The target is a thioesterase from Bacteroidota, or possibly one domain of it: MARIKLELPENFSFKTQLTVRVTDLNYGNHMSNDVYLSYMHEARMQYLASLGFSELNLAGASVIMGDTAIVFKKECFYGDELTVEVAAAEFGTRSFDLYYRFSKTLTQELVCEAKTGMVCFDYTERKTVAVPAKFMKLANSSR

The starting design is an 85-residue minibinder: SDDDDYEEAMIVFRYEFKGESYFLVLIQDADGNIKDAKILKSDDLSEIFSYDDEDIKERLIKYFKGEISEEELDNIIEEFREKIS

Predicted complex (target, then binder):
């Protein structure tokens, strides 16, 4: 498998803050890699809500995660506050990418860069569907 | 150390098997070598069921290298299901 490379958007319109908790640490007193998946999920939910959507209701469709890539830059420790920036990009017919940038809030050190491949889905028909135009318009205007 | 020179990455693929969602996880070093691989059982990564198994790890690594087929991946998933049931 080829080496993973992420090219993040220059501008992120949405950001939120998350604090590293003791339950998020592995042996060795730093944040475990798997916890980033949970933090990304929380940040994604907040991003969608900021535009008036949710994973179950993205302007009449739903959205699911198809794949994820996370590139770790620095360790995080208990009590670190992280700023998480989220942006949508790479719109396809039935899919789009969400990009995530994690930095330590106090120092602005880059901690992690990530991407989720999101697929628009109809749970009733159990089929992929087109990315709703309303979502795409709002996401693009915030870039 | 310079973060740009020594990046590890985690890559996760959703895989549907017998109506259930699984996530295939691999850890890649900066050169693209696969250091680790595992299966997680979850619907949305909010509740995760896992099982560490060296045989499953080695076979998953072969799958990601293209050395075994998707049919063998299905066998690996079935074995994982039995171990977490």
């Amino acid at each position: 498998m080829a080496r993973i490379k992420l090219e993040l958007p220059e501008n992120f319109s949405f950001k939120t803050q998350l604090t590293v908790r003791v339950t998020d640490l592995n042996y060795g007193n730093h944040m475990s890699n798997d916890v980033y998946l949970s933090y990304m999920h929380e940040a994604r939910m907040q991003y969608l809500a900021s535009l008036g959507f949710s994973e179950l209701n993205l302007a009449g469709a739903s959205v699911i995660m198809g794949d994820t890539a996370i590139v770790f830059k620095k360790e995080c420790f208990y009590g670190d506050e992280l700023t998480v920036e989220v942006a949508a990009a790479e719109f396809g017919t039935r899919s789009f990418d969400l990009y995530y940038r994690f930095s330590k809030t106090l120092t602005q050190e880059l901690v992690c860069e990530a991407k989720t491949g999101m697929v628009c889905f109809d749970y009733t028909e159990r089929k992929t569907v087109a990315v709703p135009a309303k979502f795409m318009k709002l996401a693009n205007s915030s870039r | 150390s310079d973060d740009d020179d020594y990046e590890e990455a985690m890559i996760v693929f959703r895989y549907e098997f017998k109506g259930e969602s699984y996530f295939l996880v691999l850890i890649q070093d900066a050169d693209g070598n696969i250091k680790d691989a595992k299966i997680l059982k979850s619907d949305d990564l909010s509740e995760i069921f896992s099982y560490d198994d060296e045989d499953i790890k080695e076979r998953l690594i072969k799958y990601f290298k293209g050395e075994i087929s998707e049919e063998e991946l299905d066998n690996i998933i079935e074995e994982f299901r039995e171990k977490i049931s």

The site centers on an exposed strand of the target, I64 to F72. The binder's first strand pairs with it through backbone hydrogen bonds, from E8, M10, V12 and R14 to target F72, I70, T68 and G66. To one side lies a target helix carrying N33, D34 and L37, which binder M10 reaches. To the other lies the target's N-terminal tail, M1 to I4, met by binder I11, F13, L26 and Q28.

All structures and binding effects described here are computed predictions, and none has been measured. Each design is made from, and compared with, the best so far, called the template.

## Design 1: position 26

With L26Y, the design ranks higher than the start. On the binder's second strand, L26 rested against target M1, whereas the tyrosine only brushes M1 and I4. New contacts appear on the first strand, between binder A9 and target I4 and between binder I11 and target A69. The ring's own contacts are too light to explain the gain, so it may work by helping the tail settle against the binder's sheet. Y26 enters the template.

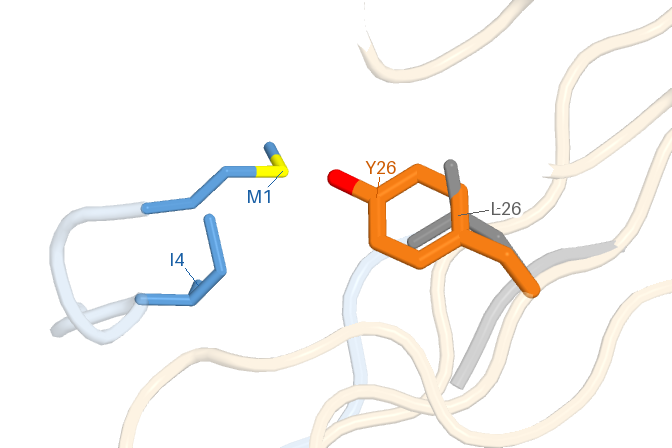
L26Y beside target M1 and I4, with the old side chain in gray, the new one in orange and target residues in blue. Throughout, dashed lines are the polar contacts of just the one model drawn; the text follows the consensus of the predictions, so the two can differ.

## Design 2: positions 8, 10, 30 and 34

E8I, M10I, A30W and I34V together rank far lower. The long, flexible M10 touched target N33, L37, I70 and F72. Isoleucine keeps the backbone bond to I70, but its side chain reaches only F72, which binder I8 now also touches. The loop residues W30 and V34 retain their predecessors' contacts with the tail. The reduced reach at position 10 is a plausible cause, though the swaps cannot be separated. The template stays.

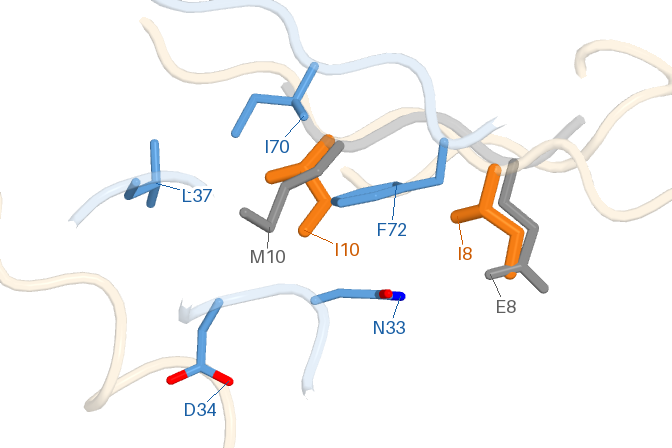
M10I and E8I with target N33, D34, L37, I70 and F72.

## Design 3: position 10

M10L on its own ranks lower. Leucine preserves the backbone bond and the contacts with target L37, I70 and F72, but misses N33. Elsewhere, binder F23 leaves target M65 and binder K38 loses its salt bridge to target D34, while binder F49 gains a contact with D34. Since leucine is also hydrophobic, shape probably matters here: an unbranched methionine can bend between the target's helix and strand more easily. M10 is kept.

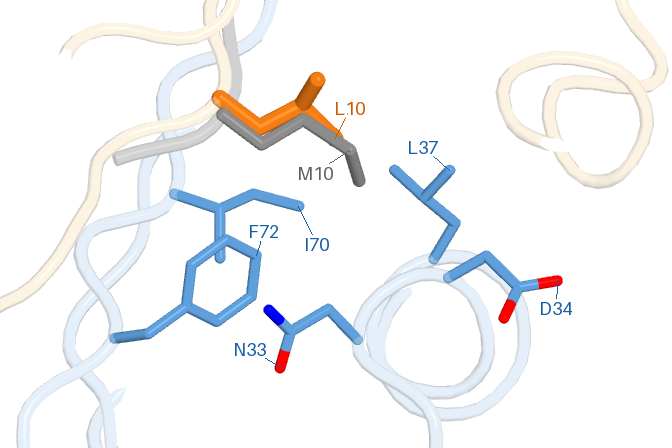
M10L among target N33, D34, L37, I70 and F72.

## Design 4: positions 11, 12 and 30

The combination of I11Q, V12A and A30K ranks higher. Glutamine lies against target I4 and A69 as isoleucine did, a reminder that a polar side chain can pack through its carbon stem. A12 gives up valine's side-chain contact with target T68 but holds the backbone pairing, and K30 keeps the backbone bond to target R3.

The gains are nearby: binder F13 meets target D67, R14 meets target I64, and Y26 settles onto target I4. A smaller residue at 12 may let the strands sit more snugly, but no single swap can take the credit. All three are carried forward.

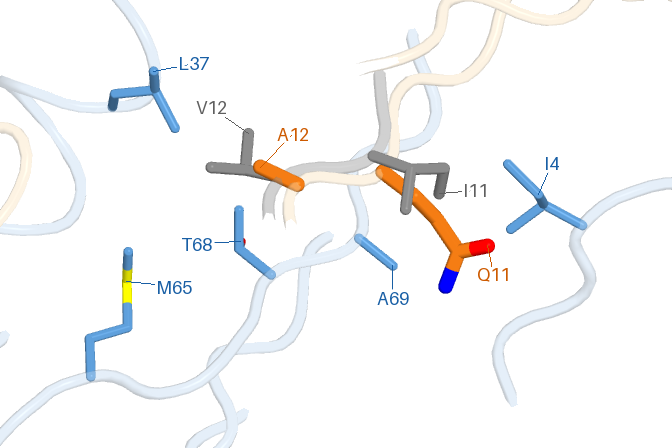
V12A and I11Q with target I4, L37, M65, T68 and A69.

## Design 5: positions 12, 13 and 23

A12N, F13Y and F23I produce a design that ranks far lower. Asparagine adds hydrogen bonds and packing with target T68. However, Y13 only grazes target G66 and D67, where phenylalanine lay against D67, and I23 on the second strand nearly loses target M65. Binder Q11 and R14 also come away from target I4 and I64. Hydrogen bonds must repay the cost of shedding water, and these may not make up for the lost packing. None of the swaps is kept.

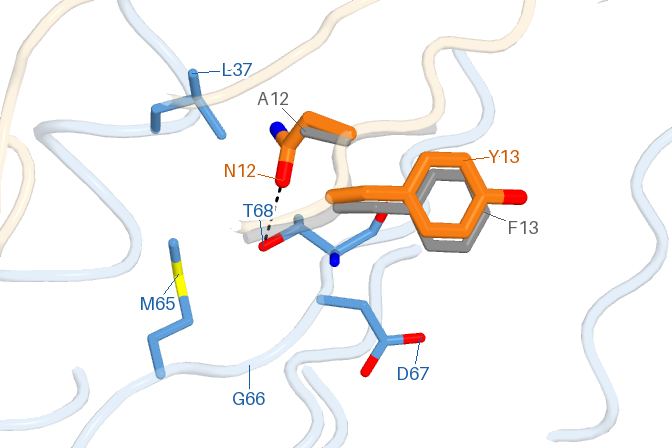
A12N and F13Y near target L37, M65, G66, D67 and T68.

## Design 6: positions 4, 13 and 38

This design carries D4W, F13V and K38R, and it ranks lower. In the binder's opening loop, W4 loses the backbone bond to target R3. The short V13 scarcely reaches target D67. On the third strand, R38 fails to maintain lysine's salt bridge to target D34, despite having the same charge. Each swap weakens or removes a contact, so any could contribute. The template is unchanged.

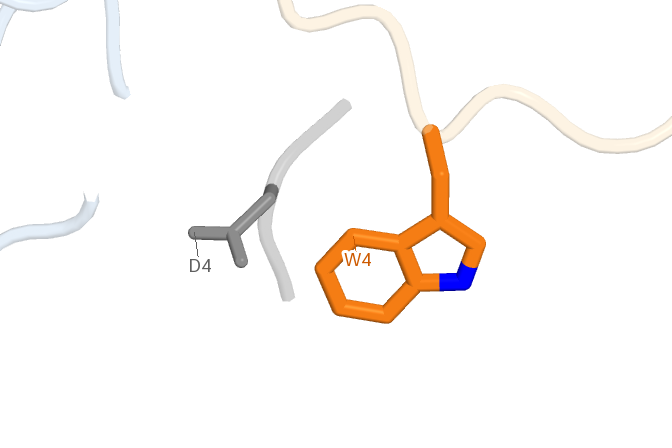
D4W, with the old binder laid onto the new pose and no target residue close enough to draw.

## Design 7: positions 7, 12, 26 and 44

Combining E7K, A12V, Y26L and D44V lowers the rank. Several local changes look helpful: K7 bonds to the backbone of target F72 and touches K73, V12 contacts target L37 and T68, and V44 removes a negative charge near target E55. But L26 touches target M1 without I4, and binder Q11 and F13 lose target A69 and D67. Two swaps undo parts of earlier gains, which may outweigh the new contacts. A12 and Y26 remain in the template.

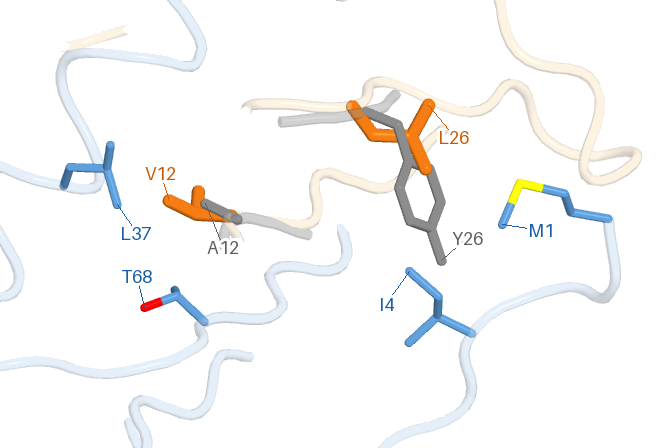
A12V and Y26L with target M1, I4, L37 and T68.

## Design 8: positions 10, 26 and 32

M10Y, Y26N and G32A also rank below the template. Y10 keeps its backbone bond but lies only against target F72, suggesting that a rigid ring cannot follow methionine's path to L37 and I70. The small, polar N26 lets go of target M1 and I4, and neighboring binder Q28 loses its hold on target A2, R3 and I4. A new contact between binder A32 and target R3 seems poor compensation for loosening both flanks. The swaps are dropped.

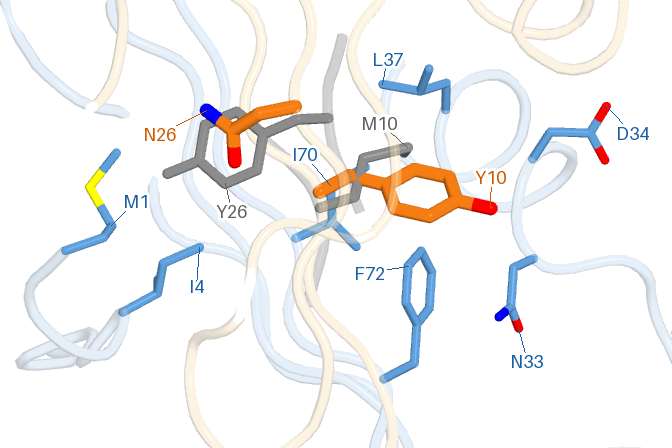
M10Y and Y26N with target M1, I4, N33, D34, L37, I70 and F72.

## Design 9: position 2

D2N leaves the rank about the same. Neither residue makes a lasting contact with the target in this comparison, so the charge at the binder's tip appears to matter little. The template keeps D2.

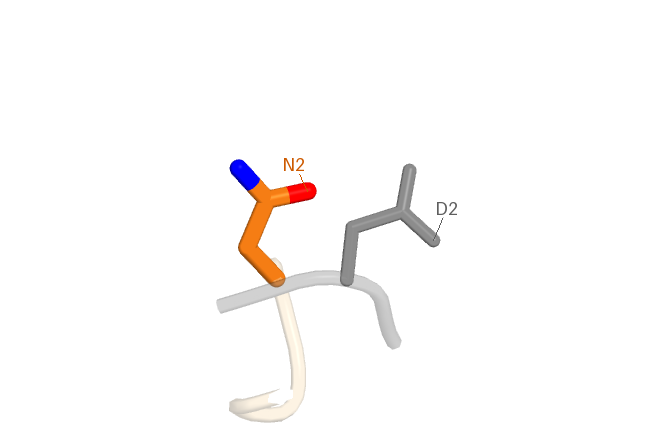
D2N, with the old binder overlaid on the new pose and no target residue near enough to show.

## Design 10: position 35

With K35I, the design ranks about level with the template. This third-strand position does not engage the target as either lysine or isoleucine. The contacts of binder F13 and R14 with target D67 and I64 disappear without a clear cost, which cautions against leaning on either to explain other results. K35 stays.

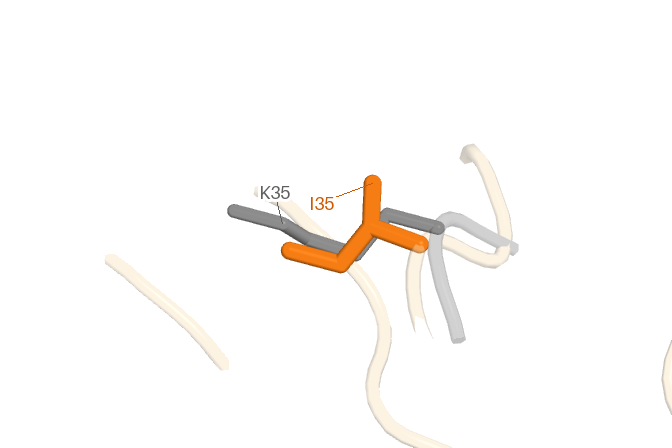
K35I, with no target residue close enough to draw.

## Design 11: position 64

F64S makes no clear difference to the rank. This residue, on the binder's first helix, only skims target M1 before and after. Binder Y26 and Q28 lose packing with target I4 and R3, and the salt bridge from binder K38 to target D34 lapses, so those contacts seem dispensable here. The template retains F64.

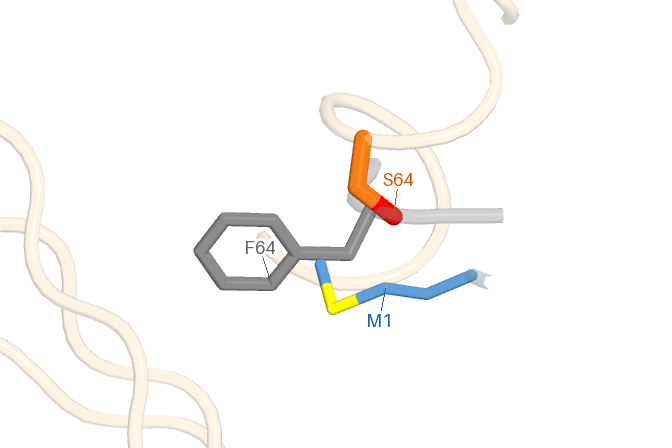
F64S beside target M1.

## Design 12: positions 21, 45, 46 and 48

S21T, L45P, S46G and I48Y together rank higher. T21, like the serine it replaces, stays clear of the target. The other three reshape a binder loop facing the target helix. P45 trades leucine's contacts with target L37 and M65 for one with H41, G46 makes a backbone hydrogen bond to target S38, and Y48 reaches target L37, which isoleucine did not. Binder D44 also no longer sits near the like-charged target E55.

Proline restricts the backbone while glycine permits unusual turns, so the pair may help the loop lie along the helix. The whole set joins the template.

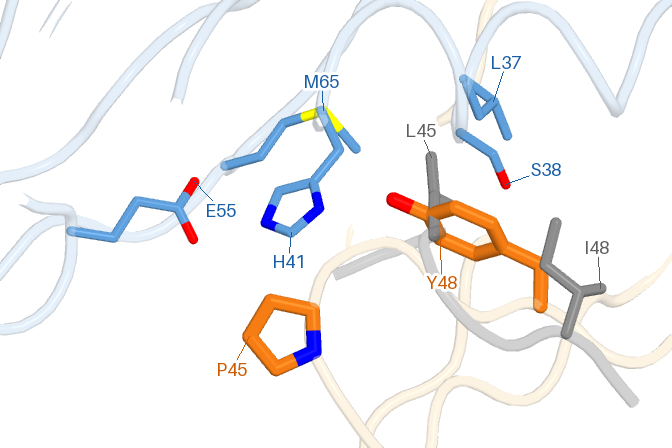
L45P and I48Y near target L37, S38, H41, E55 and M65, with the old binder laid onto the new pose.

## Design 13: position 48

Reverting one swap, Y48I, gives a design that ranks lower. In the remodeled loop, isoleucine does reach target L37, but binder P45 loses target H41. This isolates a contribution from tyrosine, whose broad ring may both cover L37 and brace the loop against the helix. Y48 is retained.

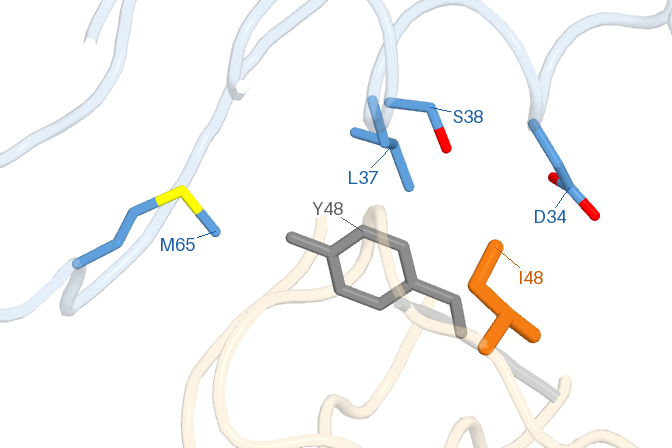
Y48I with target D34, L37, S38 and M65.

## Design 14: positions 12, 13, 23 and 34

The rank falls far lower with A12L, F13Y, F23S and I34V. L12 adds contacts with target L37 and T68, while Y13 and V34 preserve those with target D67 and M1. S23 is too short to hold target M65, and binder R14 loses both target I64 and its backbone pairing with G66. That end of the strand pair appears to fray, even as binder E7 gains a backbone bond to target F72 at the other. Crowding at 12 or the missing ring at 23 could be responsible. The template stands.

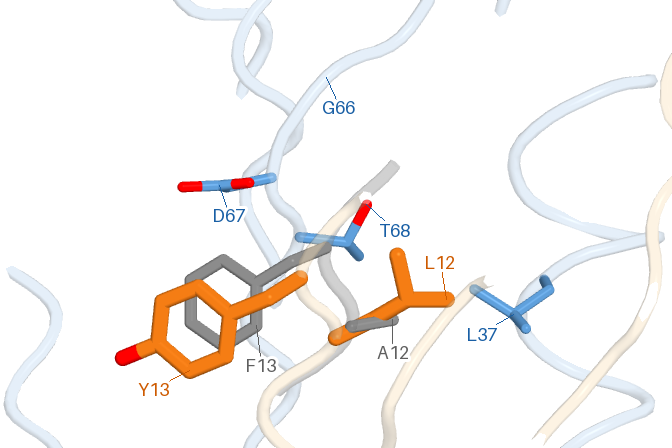
A12L and F13Y with target L37, G66, D67 and T68.

## Design 15: positions 3, 10 and 28

D3G, M10V and Q28I rank lower as a group. Position 3 is only loosely in touch with the target either way. V10 contacts target N33 and F72 but falls short of L37 and I70. I28 still touches target I4, yet the hydrogen bonds to the backbone of A2 and I4 are gone, as expected when a hydrocarbon replaces an amide. Either loss could explain the result, and the swaps are not kept.

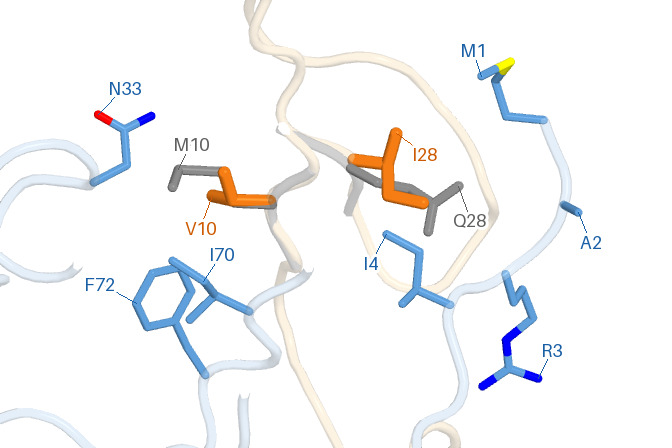
M10V and Q28I with target M1, A2, R3, I4, N33, I70 and F72.

## Design 16: position 27

For I27V, the rank is essentially unchanged. Shortening this second-strand residue weakens its contact with target N33, and binder M10 loses N33 too. That contact therefore seems minor, and its loss is unlikely to be the whole explanation for M10L. I27 stays.

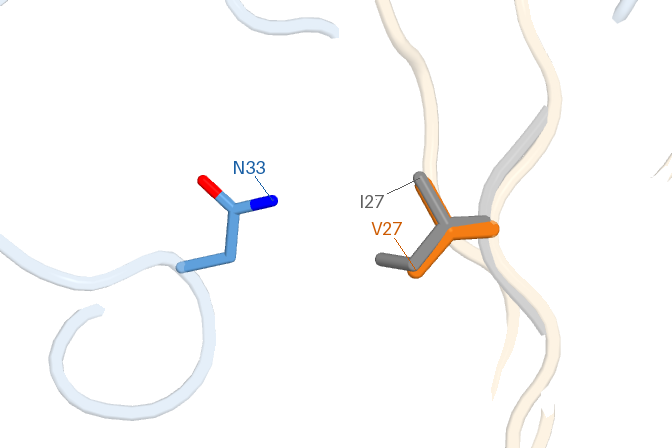
I27V beside target N33.

## Design 17: positions 6, 10, 46 and 60

With Y6S, M10V, G46S and L60I, the design ranks far lower. Y6 lay against target R3, I4 and V71 and bonded to the backbone of I4, whereas serine only brushes R3 and K73. Binder D4 and G32 lose their bonds to the tail as well. V10 again misses target L37 and I70. S46 keeps the bond to target S38, and position 60 stays out of the interface. Weakening the tail contacts and position 10 at once probably accounts for the drop. The template is kept.

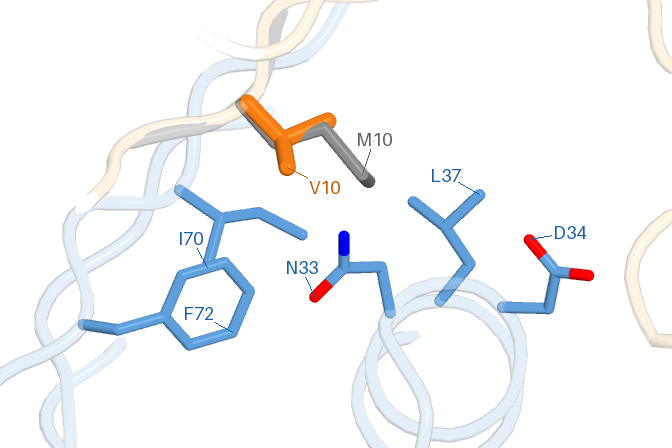
M10V among target N33, D34, L37, I70 and F72.

## What this target asks of a binder

The best overall is design 12, which carries I11Q, V12A, S21T, L26Y, A30K, L45P, S46G and I48Y. It ranks far higher than the start, and its interface is predicted with confidence.

Its sequence is: SDDDDYEEAMQAFRYEFKGETYFLVYIQDKDGNIKDAKILKSDDPGEYFSYDDEDIKERLIKYFKGEISEEELDNIIEEFREKIS

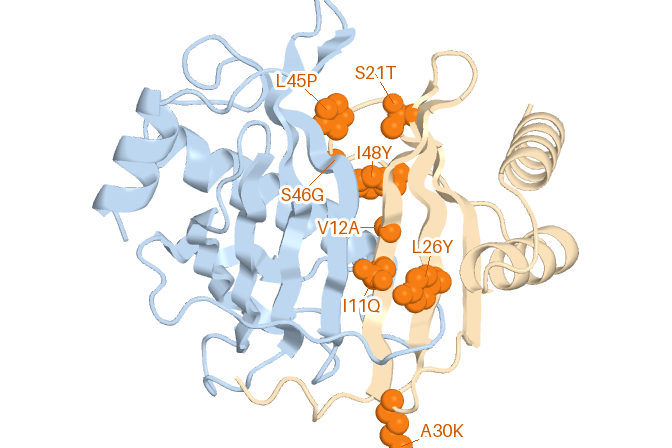
The final complex, with the target in pale blue, the binder in pale orange and side chains that differ from the start as orange spheres.

The predictions favor a binder strand that pairs with target G66 to F72 through positions 8, 10, 12 and 14, with support on both flanks. Position 10 prefers a long, flexible hydrophobic side chain reaching target L37, I70 and F72, and every design replacing its methionine ranks lower. Alanine at 12 and phenylalanine at 13 and 23 are also favored, although that evidence comes only from combined swaps.

On the tail side, the predictions favor tyrosine at 26, beside target M1 and I4. Combined swaps also point to an aromatic ring at 6 and a hydrogen-bonding amide at 28. On the helix side, they favor tyrosine at 48 against target L37, in a loop where P45 and G46 meet target H41 and S38.

The changes to avoid, by these predictions, are branched or aromatic residues at 10, smaller aliphatic replacements for the tyrosines at 26 and 48, and probably added bulk at 12 or loss of the ring at 23. The single swaps tried at 2, 27, 35 and 64 make little difference to predicted binding.